Fitting an antibody to a hydrogenase chaperone

A tryptophan on a helix near the end of the chain marked one edge of this binding site, which ran across hydrophobic side chains to a strand bearing arginines. The target was a HypC/HybG/HupF family hydrogenase formation chaperone from Planctomycetota, and the binder was an antibody Fv.

Target sequence: MCLAIPGRVVRWIERESPFCEAEIQFFEVYRKCNMSCVPEAEEGDYVIVHAGVAISKVDTAIAEQLLIEISSSDVWDELHGSEA

Starting antibody: VH: QVQLVQSGAEVKKPGSSVKVSCKASGGIFRNWTISWVRQAPGQGLEWMGGIMPILGRTNYAQKFQGRVTITADESTSTAYMELSSLRSEDTAVYYCARGTLVLPPILDIWGQGTMVTVSS VL: DIQMTQSPSTLSASVGDRVTITCRASRDIYKDLAWYQQKPGKAPKLLIYLASRLQSGVPSRFSGSGSGTEFTLTISSLQPDDFATYYCQQTIASYPSTFGGGTKVEIK

The two are predicted to dock like this:
Amino acid sequence: MCLAIPGRVVRWIERESPFCEAEIQFFEVYRKCNMSCVPEAEEGDYVIVHAGVAISKVDTAIAEQLLIEISSSDVWDELHGSEA
Amino acid sequence: QVQLVQSGAEVKKPGSSVKVSCKASGGIFRNWTISWVRQAPGQGLEWMGGIMPILGRTNYAQKFQGRVTITADESTSTAYMELSSLRSEDTAVYYCARGTLVLPPILDIWGQGTMVTVSS
Amino acid sequence: DIQMTQSPSTLSASVGDRVTITCRASRDIYKDLAWYQQKPGKAPKLLIYLASRLQSGVPSRFSGSGSGTEFTLTISSLQPDDFATYYCQQTIASYPSTFGGGTKVEIK
Repeated sequence: MCLAIPGRVVRWIERESPFCEAEIQFFEVYRKCNMSCVPEAEEGDYVIVHAGVAISKVDTAIAEQLLIEISSSDVWDELHGSEA
Repeated sequence: QVQLVQSGAEVKKPGSSVKVSCKASGGIFRNWTISWVRQAPGQGLEWMGGIMPILGRTNYAQKFQGRVTITADESTSTAYMELSSLRSEDTAVYYCARGTLVLPPILDIWGQGTMVTVSS
Repeated sequence: DIQMTQSPSTLSASVGDRVTITCRASRDIYKDLAWYQQKPGKAPKLLIYLASRLQSGVPSRFSGSGSGTEFTLTISSLQPDDFATYYCQQTIASYPSTFGGGTKVEIK
């Protein structure tokens, strides 16, 4: 993942150090992401993901605004490039 | 305040089509998802399909395969659902409902419903 | 499609009772489940989303729980306004949505 975009934590896979990992939802796409920077995140929370790493939590209102902006721009095509 | 207002009741013959409209006001339509849900008399809710107007992406329940078409016109803030090859079993109230892009397709605002009666 | 099985189909209760309605998904839907209330002649009203998050304006006597395949809606102390039909809906983004069959809560 080369984009810094918000995603929703849908399922923790591994919470213990050194490999923290969760499944993250980006619209209809689901991806595994590294969670080392946000060990406090819970399922249902939104996180900002860059290069496959969740770097911070964001509240839902901020996540919604960011995803709306992304869905109205060329970033949408980059997020769904795997569909081509 | 956000509202969804649907077109009026319709009476149709078997084999024909119906197109129900759903006009949005009080919000930013292009940023929503719009779903269509029907309810036959005395029965439960049945999701038919939905659209993300900003992307033009649609998703349909398999049961309505090939019979339902959902569209949106951003310039009029209106979504449409067209159901073809009507049968008596299609007699129902048809609802449109709004969701957002960022949450799962939950339906927080609903239209008033449109009764479609299919009779021979 | 994901099948949603809701039980009971009909429930008789009195004002003040604790009411529990269950919903089971045919596969793991994480916490992507919503609950709706519908009264005769009216459109459904969203009560709960993400299995447990209360929609704005909904009384706190309503609560939801569950994850994976099994979910519950609870009304802690039934009020006269709560006699209605309740529906669950799976809201997982990668699948077409589906509703449960409904639970009618009737006055005893």

All structures here were predicted by computer, and all outcomes came from scoring their interfaces, not from measurement. Numbering runs sequentially along each chain, with antibody residues labelled heavy or light.

At the start, heavy Leu55 and Arg57 in CDR-H2 lay against that tryptophan, target Trp76. The backbone of heavy Val102 in CDR-H3 hydrogen-bonded to target Tyr46, while light Asp28 and Asp32 formed salt bridges with target Arg11 and Arg8, respectively. A script made each mutant from the best design so far, called the working design.

Heavy L103Y improved predicted binding. The leucine had only grazed target Tyr46, whereas the tyrosine rested against target Arg8, Tyr46 and Thr60 and hydrogen-bonded to the backbone of target Gly44. In this setting, a longer side chain with a polar tip probably suited the partly polar surface. The replacement entered the working design.

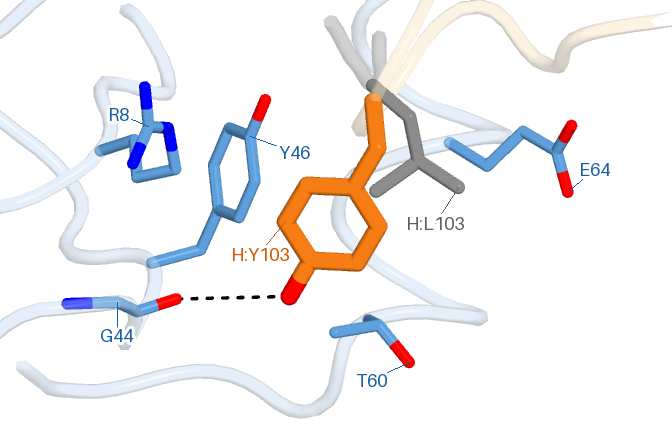
Heavy L103Y, with the old side chain gray, the new one orange, and target Arg8, Gly44, Tyr46, Thr60 and Glu64 blue. The close-ups each come from a single predicted structure, whose polar contacts are dashed; the text follows the consensus of the predictions, so the two can differ.

A mutant combining heavy L101Y with light D32N and S94R scored far below the working design and was dropped. Heavy Leu101 had nestled against target Leu67 and Ile68, light Asp32 had paired with target Arg8, and light Ser94 had hardly reached the target. The mutant could not be placed reliably, so its contacts were unknown. Crowding at the helix and the loss of a charge pair were both plausible causes.

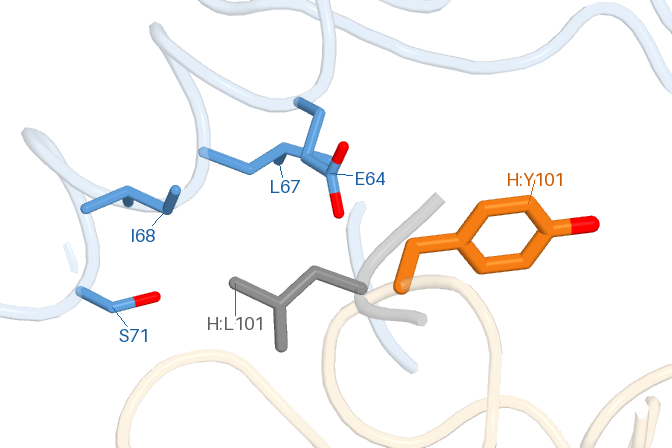
Heavy L101Y laid onto the earlier pose, beside target Glu64, Leu67, Ile68 and Ser71.

With light D28T, the antibody was predicted to bind worse. Aspartate had formed a salt bridge with target Arg11, but the neutral threonine found no lasting partner. The negative charge seemed to be what this CDR-L1 position contributed, and the aspartate stayed.

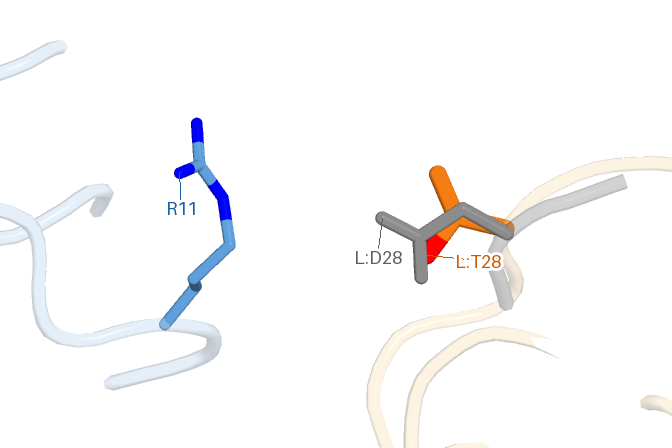
Light D28T beside target Arg11.

Light D32W and A93H together reduced predicted binding. The tryptophan traded the salt bridge to target Arg8 for contact with target Arg8, Val10, Glu43 and Gly44, including a hydrogen bond to the Val10 backbone. The histidine leaned on target Tyr30, which alanine had only brushed. But the antibody shifted, separating light Asp28 from target Arg11 and breaking the hydrogen bond from light Tyr30 to target Glu23. The new packing apparently did not repay those losses, and neither replacement was kept.

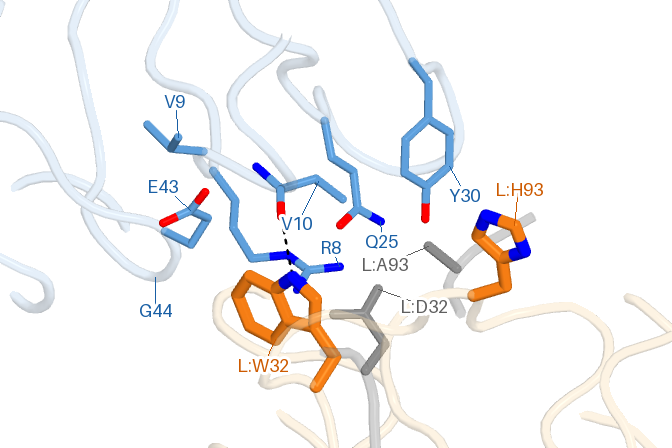
Light D32W and A93H among target Arg8, Val10, Tyr30, Glu43 and Gly44.

Heavy L55R with P104L made the antibody more likely to bind, by the model. Heavy Leu55 had touched target Phe27 and Trp76. Arginine stayed against Trp76 while adding a salt bridge to target Asp77 and hydrogen bonds to the backbone of target Ser71 and Ser73, as its long stem and charged tip allow. Heavy Leu104 reached target Phe27, where proline had made no stable contact, and heavy Leu101 met that ring too. Either replacement could have driven the gain, and both were carried forward.

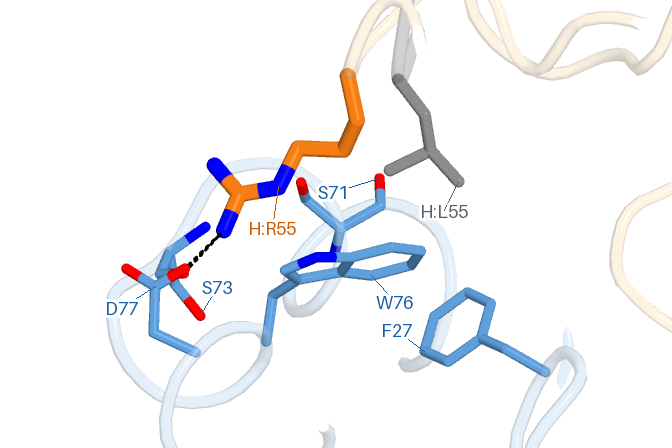
Heavy L55R with target Phe27, Ser71, Ser73, Trp76 and Asp77.

Light I92V left predicted binding essentially unchanged. Both side chains sat against target Tyr30, suggesting that isoleucine's extra carbon added little at this CDR-L3 position. The working design remained as it was.

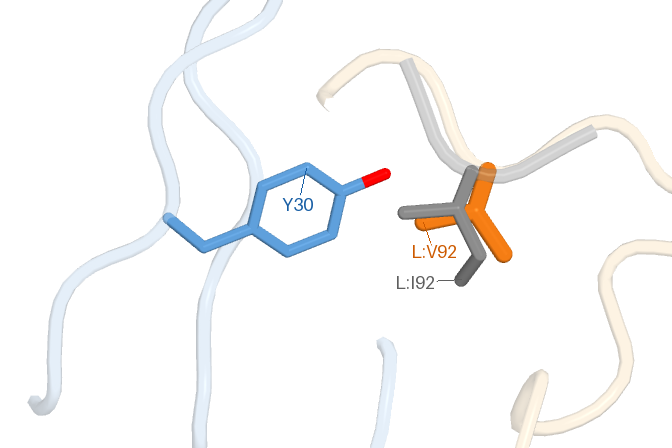
Light I92V next to target Tyr30.

The pairing of light L50Y and A93K was far inferior by the score. In CDR-L2, the tyrosine kept leucine's contact with target Arg8 and added a hydrogen bond to it. The lysine, however, lost alanine's packing against target Glu28 and Tyr30 and its backbone hydrogen bond to the latter. A salt bridge from light Lys31 to target Glu43 also disappeared. Lysine may have been too long for this close approach, though it was not tested alone. Both replacements were discarded.

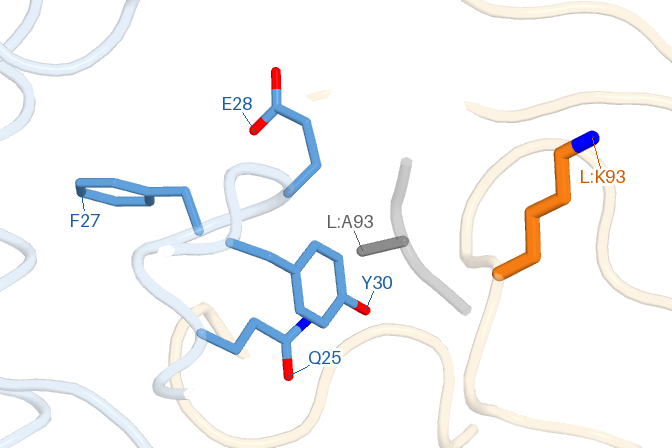
Light A93K near target Gln25, Phe27, Glu28 and Tyr30.

Heavy N31V, R55Q and V102M sharply reduced predicted binding. In CDR-H1, valine touched target Ile68 just as asparagine had. Glutamine stayed on target Trp76 but lacked arginine's salt bridge and hydrogen bonds. Methionine lay against target Tyr46 and Leu67, without the backbone hydrogen bond that heavy Val102 had made to Tyr46. A longer side chain may have displaced the CDR-H3 backbone, but the effects could not be separated, and none of the three was retained.

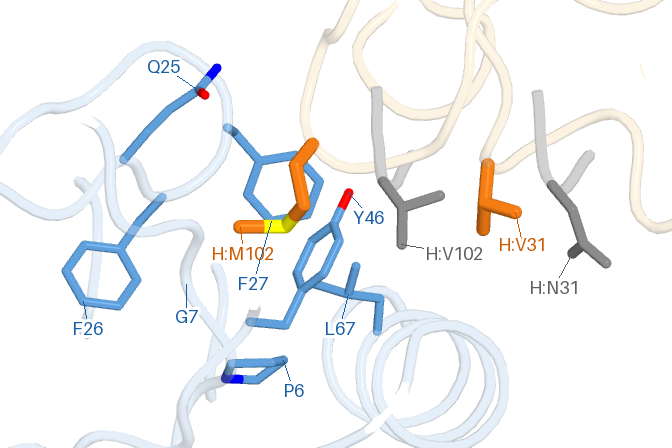
Heavy V102M and N31V, with target residues including Phe27, Tyr46 and Leu67.

Heavy L104Y scored below the working design. Leucine had rested on target Phe27, while tyrosine made no consistent contact. Its neighbours suffered too: heavy Leu101 left target Phe27 and Leu67, and heavy Val102 lost its backbone bond to target Tyr46. The larger ring probably disturbed the seating of the loop, so leucine remained.

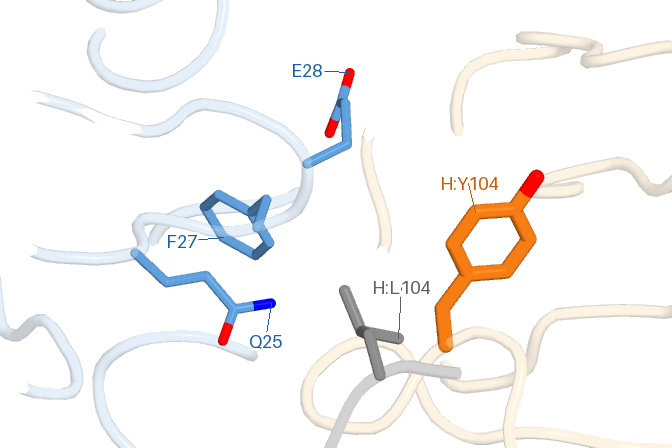
Heavy L104Y beside target Gln25, Phe27 and Glu28.

A mutant carrying heavy M52F with light D32Y and I92F was much less likely to bind, by the model, and was set aside. Heavy Met52 had touched target Trp76, light Asp32 had paired with target Arg8, and light Ile92 had met target Tyr30. No trustworthy arrangement emerged with the three aromatic rings, leaving no new contacts to explain the result. As in the other mutants at light 32, removing the charge may have contributed.

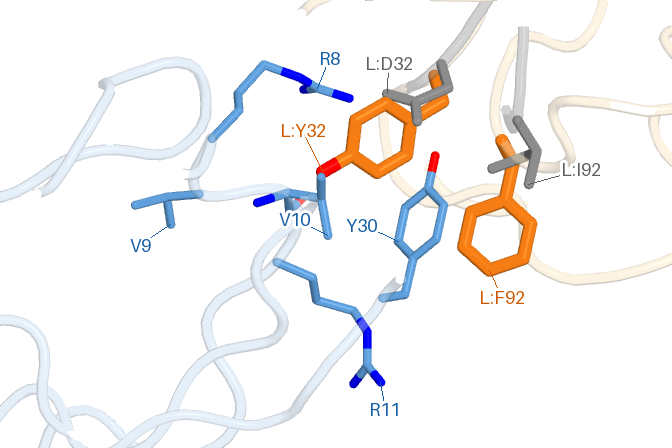
Light D32Y and I92F laid onto the earlier pose, with target Arg8, Val10, Arg11 and Tyr30.

Heavy V102A with light I92V and S97T was superior by the score. Alanine touched less of the target than valine, but kept the backbone hydrogen bond to target Tyr46 and added one to target Glu64. The backbone of heavy Leu101 also bonded to Glu64, and heavy Tyr103 to target Thr60. Light Val92 now only skimmed target Tyr30, and light 97 had no regular contact before or after. A smaller residue letting CDR-H3 settle closer was the likeliest explanation, although no mutant isolated it. All three replacements joined the working design.

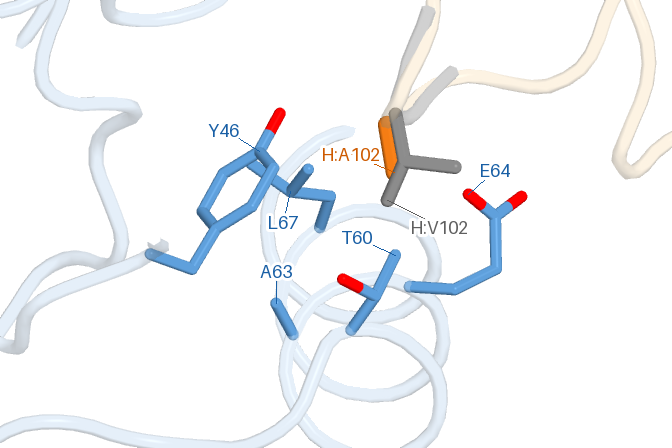
Heavy V102A among target Tyr46, Thr60, Ala63, Glu64 and Leu67.

With heavy T100K and Y103Q, the antibody was predicted to bind far worse. Lysine lost threonine's faint contact with target Glu64. Glutamine left tyrosine's place at target Thr60 for target Gln25, Phe27 and Leu67, hydrogen-bonding to target Tyr46 and the Phe27 backbone. Meanwhile heavy Leu101 lost its packing with target Phe27 and its bond to target Glu64. The loop seemed to have moved to a poorer position despite its new bonds, and the pair was rejected.

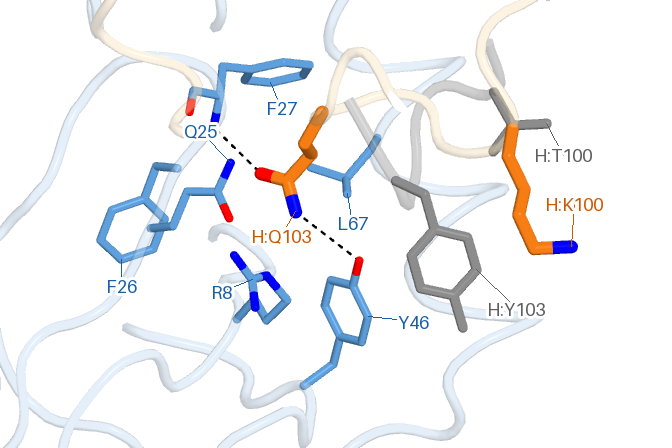
Heavy Y103Q and T100K, with the old binder laid onto the new pose near target Gln25, Phe27, Tyr46 and Leu67.

Heavy A102W scored far below the working design. Alanine's packing and backbone bonds with target Tyr46 and Glu64 vanished, and the tryptophan merely grazed target Glu28. This single replacement supported the idea that heavy 102 had little room to spare, in line with the methionine mutant. Alanine stayed.

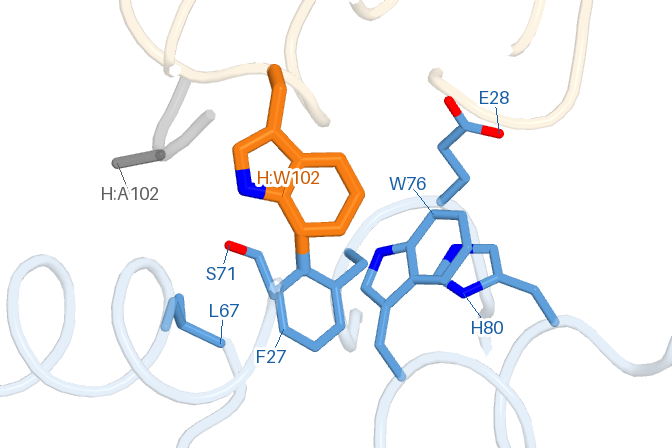
Heavy A102W, with the old binder laid onto the new pose near target Phe27, Glu28, Leu67 and Trp76.

Predicted binding improved with heavy P105H, which was adopted. Neither proline nor histidine held any contact with the target, so local contacts did not explain the gain. Farther away, light Tyr30 regained its hydrogen bond to target Glu23 and packed against target Glu23 and Tyr30. Removing a rigid proline from CDR-H3 might have adjusted how the two chains met the target.

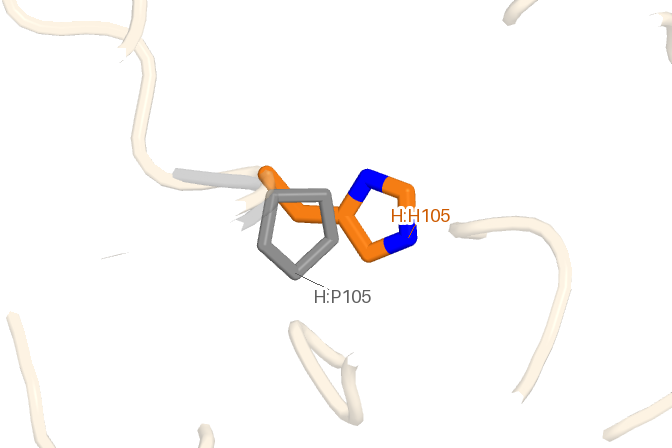
Heavy P105H, with no target residue near enough to draw.

Heavy R55L, Y103L and L104I together scored about level with the working design and were not kept. Heavy Leu55 gave up the salt bridge to target Asp77 but lay against target Phe27, Ser71 and Trp76. Heavy Leu103 still touched target Thr60, without the hydrogen bond, and heavy Ile104 lost contact with target Phe27. Leucine at heavy 55 may have compensated by covering that ring. Two earlier replacements had been reversed at no clear net cost, suggesting that their value depended on their surroundings.

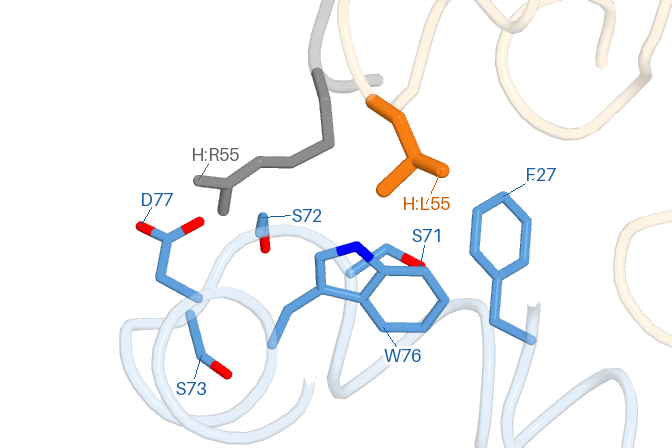
Heavy R55L with target Phe27, Ser71, Trp76 and Asp77.

Heavy P53I and G56D made no appreciable difference to predicted binding. Neither CDR-H2 position engaged the target before or after, and a new contact between heavy Met52 and target Phe27 brought no evident benefit. The pair was left out.

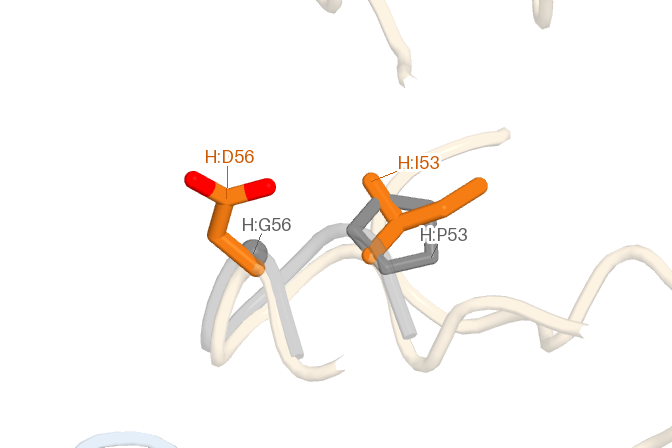
Heavy P53I and G56D, with no target residue near enough to draw.

The best design overall was therefore the one produced by heavy P105H. It also carried heavy L55R, V102A, L103Y and P104L and light I92V and S97T. Its interface was modelled with confidence, and it was predicted to bind far better than the starting antibody.

Final antibody: VH: QVQLVQSGAEVKKPGSSVKVSCKASGGIFRNWTISWVRQAPGQGLEWMGGIMPIRGRTNYAQKFQGRVTITADESTSTAYMELSSLRSEDTAVYYCARGTLAYLHILDIWGQGTMVTVSS VL: DIQMTQSPSTLSASVGDRVTITCRASRDIYKDLAWYQQKPGKAPKLLIYLASRLQSGVPSRFSGSGSGTEFTLTISSLQPDDFATYYCQQTVASYPTTFGGGTKVEIK

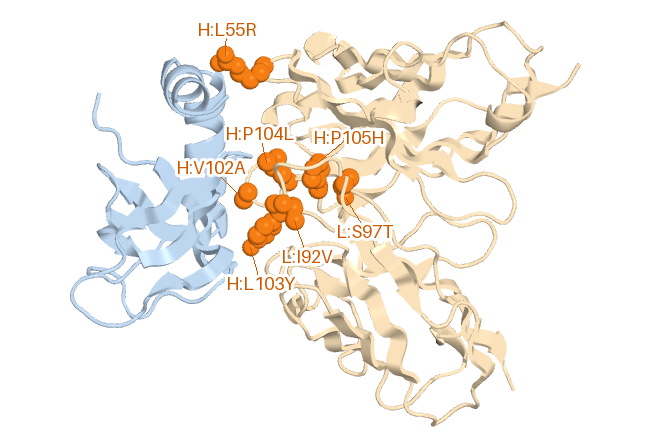
The whole final complex, with the target pale blue, the antibody pale orange and the side chains that differ from the start as orange spheres.

At the centre of this site, the predictions favored a close-fitting CDR-H3. That meant a small residue at heavy 102, with its backbone bonded to target Tyr46 and Glu64, and leucines at heavy 101 and 104 covering the hydrophobic patch of target Phe27, Leu67 and Ile68. Histidine was preferred to proline at heavy 105. Tyrosine suited heavy 103 near target Thr60, and arginine suited heavy 55 beside target Trp76 and Asp77, although leucines served about equally in one combination.

On the light chain, the predictions favored aspartates at 28 and 32 facing target Arg11 and Arg8, with the cleaner evidence at 28, and probably a compact residue at 93 against target Tyr30. The changes to avoid were those that removed these charges or put bulky rings at heavy 102 or 104. By the model, extra contacts were a poor trade when they cost the light chain's salt bridges or the backbone hydrogen bonds of CDR-H3.